# Mutating an antibody Fv against a DUF3892 protein

The target was a DUF3892 domain-containing protein from Bacillota.

Target sequence: MKKEKTSKKTRFVAARRNSDGTLSEFKDNNGKTYDYEQALEAVEQGMIENALPFTGRDGARHIRGINDGDESTNLRNLKEF

Starting Fv, numbered sequentially along each chain: VH: QVQLVQSGAEVKKPGASVKVSCKASGYDFTSDAMHWVRQAPGQGLEWMGYIYPKSAKTKYAQNFQDRVTMTRDTSISTAYMELSRLRSDDTAVYYCARPGSDEFAWDFFAYWGQGTTVTVSS VL: DIVMSQSPSSLSASVGDRVTITCKSSQSISLAPLNRNYLAWYQQKPGKSPKLLIYWASNLASGVPDRFSGSGSGTDFTLTISSLQPEDFATYYCQQYLVMTTFGQGTKLEIK

The predicted pose of the binder on its target:
């Protein structure tokens, strides 16, 4: 008899960058890719464990990594894909 | 010290437009988004949208998307909100507001203008 | 849109009373990472602009007396005034800023 297991929490594990170094796309630990708007929506819904939304000085919504002391969870350190 | 000073009260007929000004001082006007919030008599606060003065980029609340225009003149540190096709239920006090300087988020409002009363009546 | 519901709509109290005002959101405005609560409280006196009291649900804004405090998480938040002063008679609003911005309808605090 098969028993369903709870899925792991989703986190961003890779990113693509614009020419100015800002993040443009994300990949999660399940292989799903997100453009920036999709990533922001997922973060706002609480689906991503290593990121939070914030509003910048320009009024625009942005994604920020959670600094928990683990360098691998810092969004700036995500590998390119 | 941050100050936001708004234009005076307006009386309008249904179908007209109103343009409210908000003159900023005490900070770099171009550095922070300027928001607009209104309050109908005896009612709560309703967010209308923002303009970022550096780029003129705007975002409007869905309810106002087709009737509001936010602009600015950086040479006189002044933001404007224009609401068109006025209805009687647009009667309200209109505030400009700027996010705080506390570094945590730029979407809760530490600085407010004095408000501009707009009355729409036939 | 996230709807913010305040209770009570109005409240009569005496100077020195402890007052609690509640705010409920139609969906969670707390995010599990860091338990971040996207909520602010404002005070507004008749004929005046709103004044920021509390942000991130519990952080006191600069210059706000420490008789004001905020608490809560998820969908349920409270503003508490520990010993009511004459200048505290006003209308109080909550605001969520997780997705867009929406305000509660207000709680009017009147002198008894």

Every structure and binding outcome here came from a prediction of the interface, and none was measured.

## Mutant 1

We began with heavy-chain Ser31Tyr and light-chain Leu34Met and Tyr38Met. The serine's backbone had hydrogen-bonded to target Arg57, the leucine had rested against target Leu52 and Ile66, and the tyrosine had hydrogen-bonded to the backbone of target Pro53.

Predicted affinity decreased sharply, so the starting design remained the running best. No reliable pose emerged, and no single mutation could be blamed.

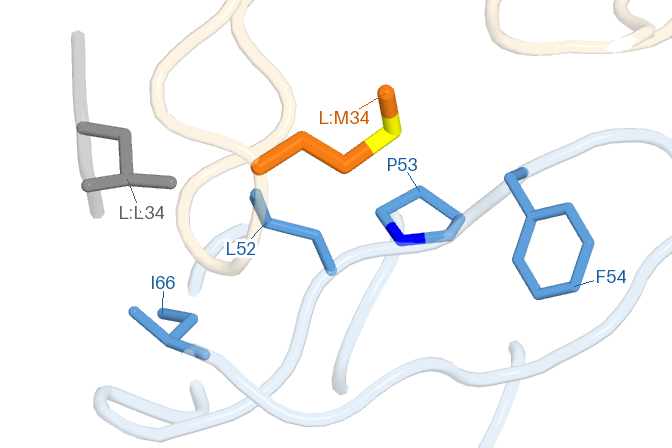
Light-chain Leu34Met overlaid on the earlier pose, with the old side chain gray, the new one orange, and target Leu52 and Ile66 blue. Each close-up shows one of several predicted models, with close polar atoms joined by dashes; some don't hold up in repeat predictions, and the text doesn't count them.

## Mutant 2

Next came heavy-chain Asp107Ser and light-chain Leu98Ile. The aspartate had hydrogen-bonded to target Thr55 and formed a salt bridge with target Arg61, which also bonded to the leucine's backbone.

The pair was predicted to be very harmful. The complex could not be modelled confidently, but removing a charge partner for that arginine may have contributed.

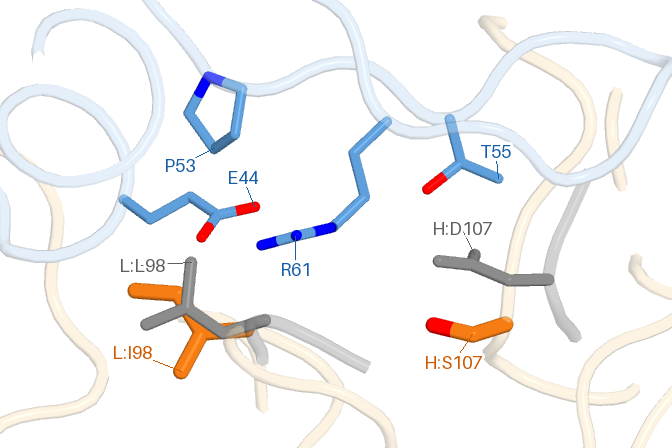
Light-chain Leu98Ile and heavy-chain Asp107Ser, with target Thr55 and Arg61.

## Mutant 3

Light-chain Val99Arg replaced a small hydrophobic residue in CDR-L3 that had leaned against target Glu44.

Predicted affinity increased, and this mutant became the running best. The arginine kept that packing and added salt bridges to target Glu41 and Glu44. A long, positive side chain apparently suited these carboxylates, which sat about a helical turn apart.

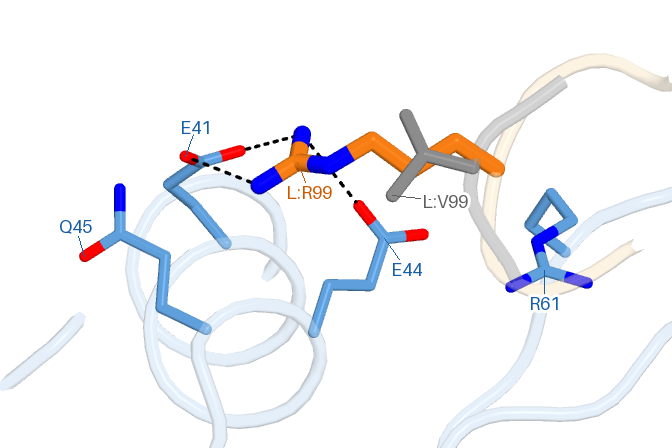
Light-chain Val99Arg, with target Glu41 and Glu44.

## Mutant 4

Heavy-chain Tyr52Asp was paired with light-chain Leu34Asn. The tyrosine had lain against target Asp58, and the leucine against target Leu52 and Ile66.

Together they were predicted to be strongly deleterious. The new aspartate sat close to target Asp58, the asparagine touched only target Leu52, and light-chain Arg36 lost its contact with that leucine. Charge repulsion and thinner hydrophobic packing were both plausible causes.

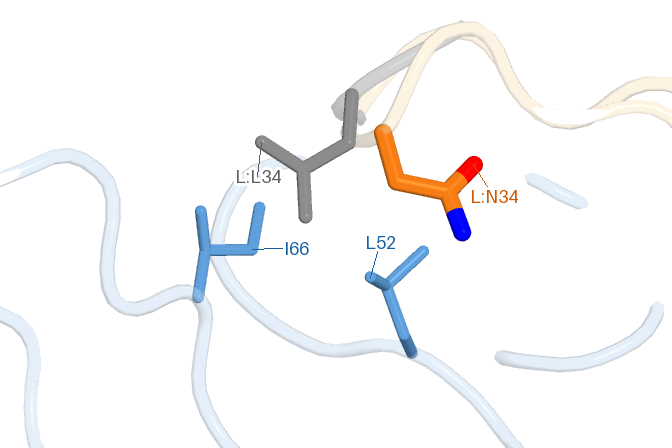
Light-chain Leu34Asn, with target Leu52 and Ile66.

## Mutant 5

In CDR-H3, heavy-chain Phe104Leu removed a ring that had rested on target Arg64.

The mutation was predicted to be neutral and was not kept. Leucine made no lasting target contact, suggesting that the ring's packing had contributed little.

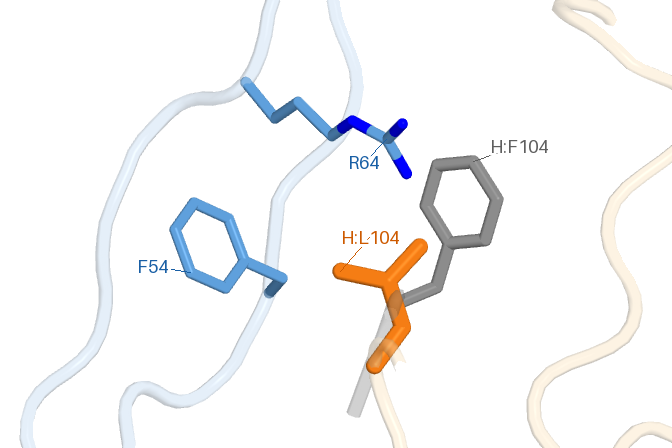
Heavy-chain Phe104Leu, with target Phe54 and Arg64.

## Mutant 6

Here heavy-chain Ala105Gly joined light-chain Leu34Asn and Met100Asp. The alanine had grazed target Thr55, the leucine had covered target Leu52 and Ile66, and the methionine had lacked a steady target partner.

Predicted affinity decreased. The glycine brushed target Phe54 and Thr55, and the aspartate found no partner. As in mutant 4, the asparagine missed target Ile66 and light-chain Arg36 left target Leu52, so weakened hydrophobic packing was again a suspect.

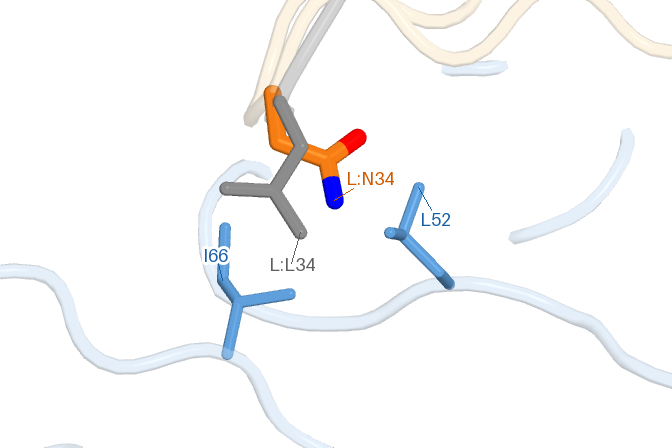
Light-chain Leu34Asn beside target Leu52 and Ile66.

## Mutant 7

We then had heavy-chain Trp106Leu and light-chain Pro33Phe. The tryptophan had stretched along target Thr55, Gly56 and Arg57, bonding backbone to backbone with the threonine. The proline had nestled against target Glu49, Leu52 and Ile66.

A large decrease in predicted affinity followed, with no dependable pose. Either losing the broad indole or replacing a compact, rigid proline could have been responsible.

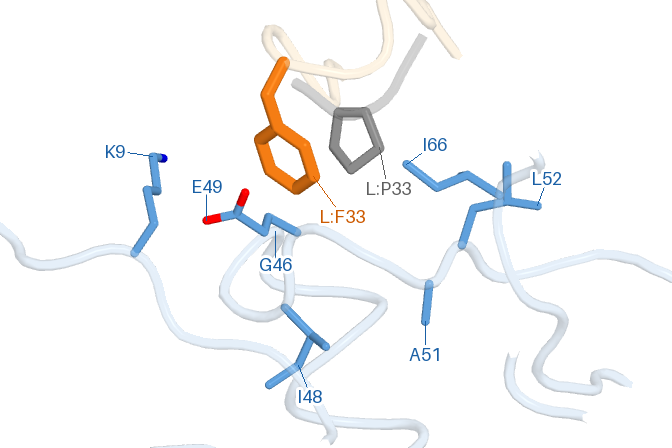
Light-chain Pro33Phe, with target Glu49, Leu52 and Ile66.

## Mutant 8

Light-chain Leu98Asp changed a residue whose backbone had hydrogen-bonded to target Arg61.

This was predicted to be highly deleterious, and the binding mode became uncertain. A backbone contact did not explain such sensitivity, though the leucine may have helped to shape CDR-L3.

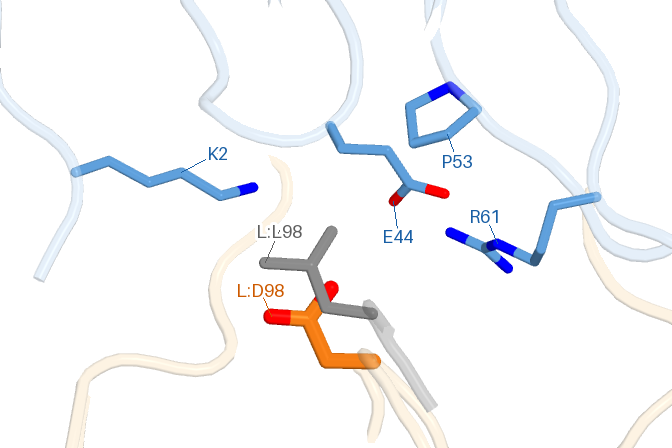
Light-chain Leu98Asp, with target Glu44, Pro53 and Arg61.

## Mutant 9

Heavy-chain Tyr52Phe came with light-chain Pro33Leu. The tyrosine had contacted target Asp58, and the proline target Glu49, Leu52 and Ile66.

Predicted affinity decreased steeply, leaving no trustworthy pose. The missing hydroxyl or a loosened CDR-L1 might have mattered, but their effects could not be separated.

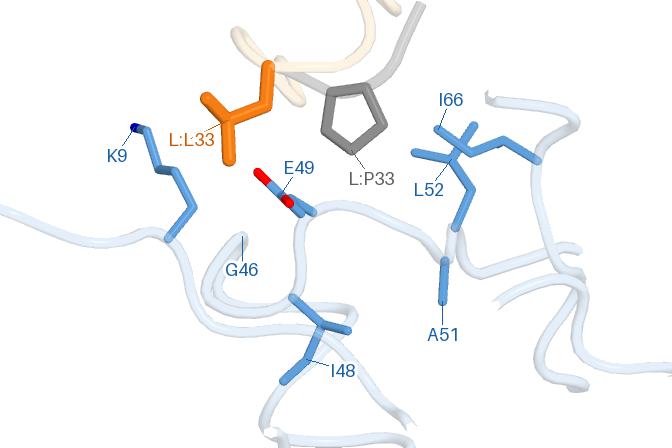
Light-chain Pro33Leu overlaid on the earlier pose, with target Glu49, Leu52 and Ile66.

## Mutant 10

This mutant combined heavy-chain Tyr52Asp, Phe104Leu and Asp107Gly. The tyrosine had touched target Asp58, the phenylalanine target Arg64, and the aspartate target Thr55 and Arg61.

The combination was predicted to be harmful. Like charges met at target Asp58, and the leucine and glycine only skimmed the target. Target Arg61 lost its salt bridge and its bonds to the backbones of light-chain Tyr97 and Leu98. Both the repulsion and these losses probably counted.

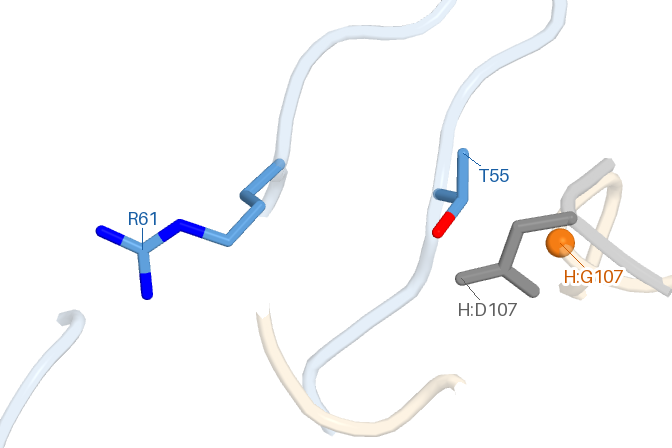
Heavy-chain Asp107Gly, with target Thr55 and Arg61.

## Mutant 11

Heavy-chain Tyr50Met replaced a CDR-H2 tyrosine that had sat against target Gly59 and hydrogen-bonded to the backbone of target Gly59 and Ala60.

That alone was predicted to be very harmful. No convincing pose remained, plausibly because methionine offered neither the flat ring nor the hydroxyl.

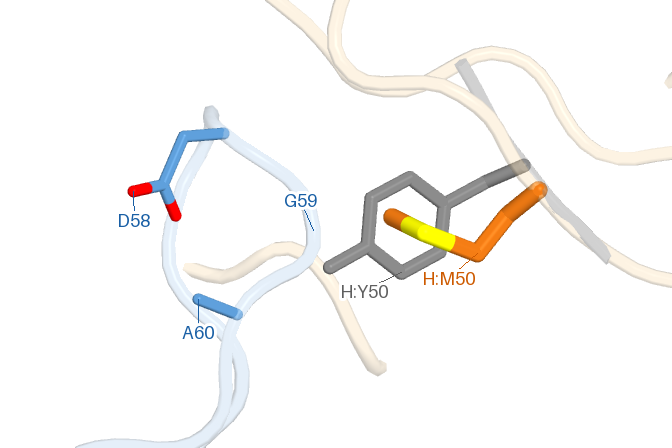
Heavy-chain Tyr50Met overlaid on the earlier pose, with target Gly59 and Ala60.

## Mutant 12

Heavy-chain Tyr52Lys and Glu103Met accompanied light-chain Tyr97Thr. In that order, the old residues had contacted target Asp58, grazed target Arg64 and bonded through the backbone to target Arg61.

Predicted affinity decreased greatly. Without a reliable pose the cause stayed open, but any attraction between the lysine and target Asp58 was evidently insufficient.

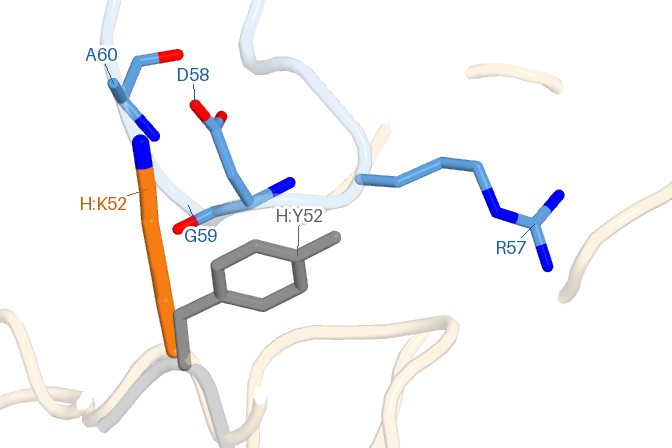
Heavy-chain Tyr52Lys overlaid on the earlier pose, with target Arg57 and Asp58.

## Mutant 13

Heavy-chain Ser31Trp, Tyr50Gly and Tyr52His changed the residues that had met target Arg57, the target backbone at Gly59 and Ala60, and target Asp58, respectively.

The set was predicted to be severely deleterious, and its placement was uncertain. Given mutant 11, losing heavy-chain Tyr50 was a likely contributor.

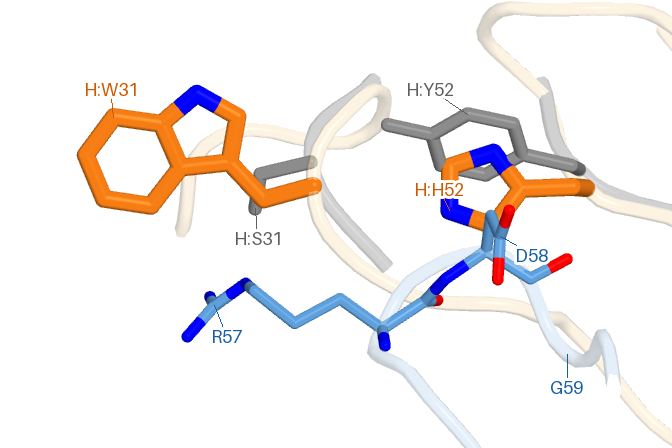
Heavy-chain Ser31Trp and Tyr52His overlaid on the earlier pose, with target Arg57 and Asp58.

## Mutant 14

Next were heavy-chain Tyr50Trp and light-chain Tyr38Phe and Leu98Gly. Both tyrosines had hydrogen-bonded to the target backbone, the first at Gly59 and Ala60 and the second at Pro53. The leucine's backbone had bonded to target Arg61.

Predicted affinity decreased by a wide margin, and no clear pose emerged. Both tyrosine positions stayed aromatic, so lost hydroxyls, added bulk or a more flexible CDR-L3 were possible causes.

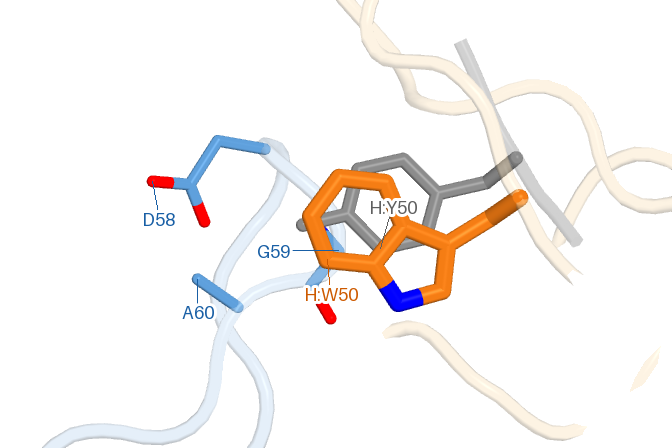
Heavy-chain Tyr50Trp, with target Asp58, Gly59 and Ala60.

## Mutant 15

Heavy-chain Tyr52Gln changed only the residue lying against target Asp58.

It was predicted to be strongly harmful. Glutamine still touched that aspartate, and heavy-chain Asp32 even gained packing against target Arg57, so the contacts did not explain the drop. Perhaps the site needed the shape and rigidity of tyrosine.

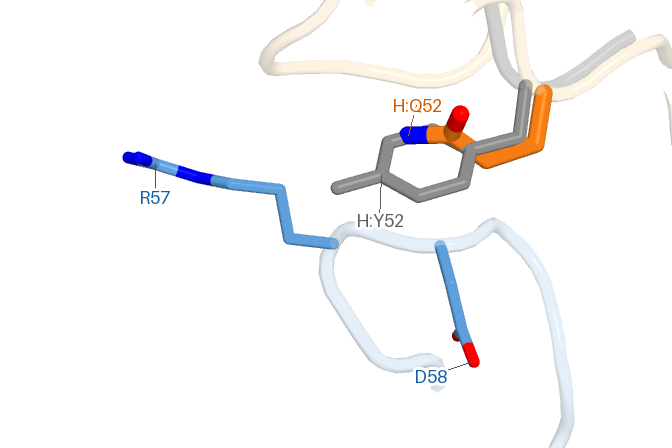
Heavy-chain Tyr52Gln, with target Arg57 and Asp58.

## Mutant 16

Heavy-chain Tyr52Arg, Glu103Asp and Asp107Ala came together. The tyrosine had met target Asp58, the glutamate had brushed target Arg64, and the aspartate had held target Thr55 and Arg61.

Predicted affinity decreased sharply, with no credible pose to inspect. This fitted a preference for heavy-chain Tyr52, although the other mutations could have shared the blame.

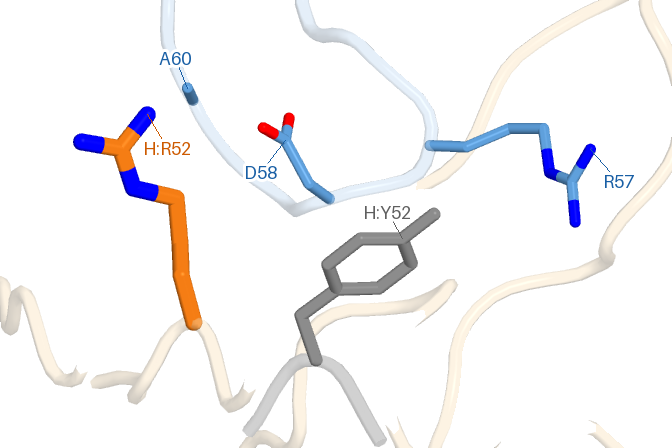
Heavy-chain Tyr52Arg, with target Arg57 and Asp58.

## Mutant 17

Here the mutations were heavy-chain Ser31Asp, Phe104Leu and Ala105Gly. The serine had hydrogen-bonded to target Arg57 through both backbone and side chain, the phenylalanine had leaned on target Arg64, and the alanine had grazed target Thr55.

The trio was predicted to be beneficial and entered the running best. The aspartate kept the backbone bond and packed against target Arg57, the leucine's backbone bonded to target Arg64, and the glycine lightly touched target Phe54, Thr55 and Arg64. Favorable charge or a more adaptable CDR-H3 may have helped. Since Phe104Leu alone had been neutral, the gain apparently needed at least one of its companions.

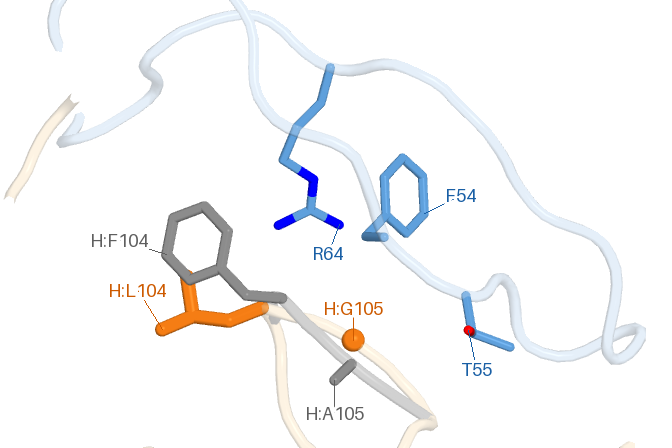
Heavy-chain Phe104Leu and Ala105Gly, with target Phe54, Thr55 and Arg64.

## Mutant 18

Heavy-chain Pro99Ile and Asp107Gly both altered CDR-H3. The proline had made no steady target contact, whereas the aspartate had hydrogen-bonded to target Thr55 and formed a salt bridge with target Arg61.

Predicted affinity increased, and both mutations were kept. The isoleucine settled against target Thr55, which the glycine only brushed, and heavy-chain Trp106 gained packing against target Leu52, Phe54 and Arg64. Meanwhile, heavy-chain Asp31 stopped packing against target Arg57, and heavy-chain Tyr50 and Glu103 lost hydrogen bonds to target Gly59 and Arg64, respectively. A repacked loop seemingly outweighed the lost polar bonds, though neither mutation was tested alone.

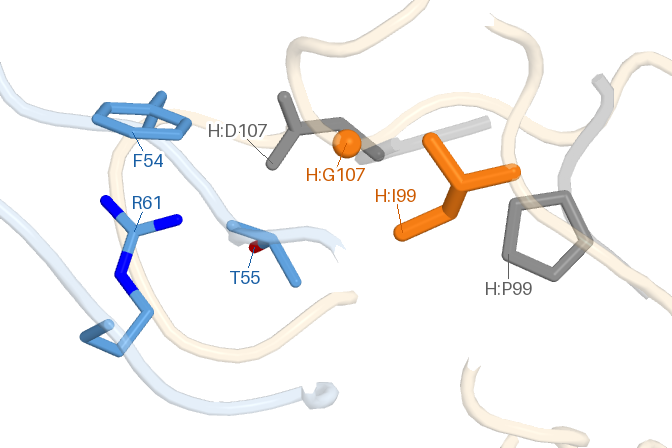
Heavy-chain Asp107Gly and Pro99Ile, with target Phe54, Thr55 and Arg61.

## What the predictions favored

Mutant 18 was the best overall, with predicted affinity far above the start. It carried light-chain Val99Arg and heavy-chain Ser31Asp, Pro99Ile, Phe104Leu, Ala105Gly and Asp107Gly.

Final Fv: VH: QVQLVQSGAEVKKPGASVKVSCKASGYDFTDDAMHWVRQAPGQGLEWMGYIYPKSAKTKYAQNFQDRVTMTRDTSISTAYMELSRLRSDDTAVYYCARIGSDELGWGFFAYWGQGTTVTVSS VL: DIVMSQSPSSLSASVGDRVTITCKSSQSISLAPLNRNYLAWYQQKPGKSPKLLIYWASNLASGVPDRFSGSGSGTDFTLTISSLQPEDFATYYCQQYLRMTTFGQGTKLEIK

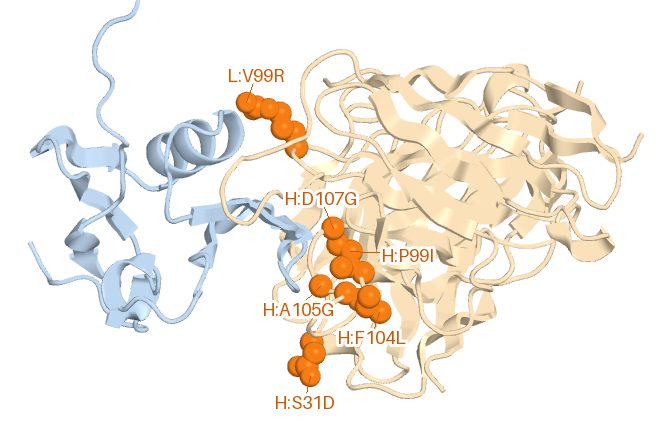
The final complex, with the target pale blue, the binder pale orange and the side chains changed from the start as orange spheres.

The predictions favored complementary charges, with light-chain Arg99 facing target Glu41 and Glu44, and heavy-chain Asp32 facing target Arg57. Around target Leu52, Pro53 and Ile66, they favored hydrophobic cover from light-chain Leu31, Pro33 and Leu34, with a hydrogen bond from light-chain Tyr38. Backbone bonds tied heavy-chain Ala33 to target Arg57, and light-chain Tyr97 and Leu98 to target Arg61.

On the heavy chain, they favored tyrosines at 50 and 52 against target Arg57 to Gly59, and a CDR-H3 that packed through Ile99 and a glycine-flanked Trp106. Giving up heavy-chain Asp107 accompanied a gain only alongside Pro99Ile.

The clearest things to avoid were heavy-chain Tyr50Met and Tyr52Gln and light-chain Leu98Asp, each predicted to be very harmful alone. Evidence from combined mutations also argued against replacing light-chain Pro33, making light-chain position 34 polar, or placing a negative charge beside target Asp58.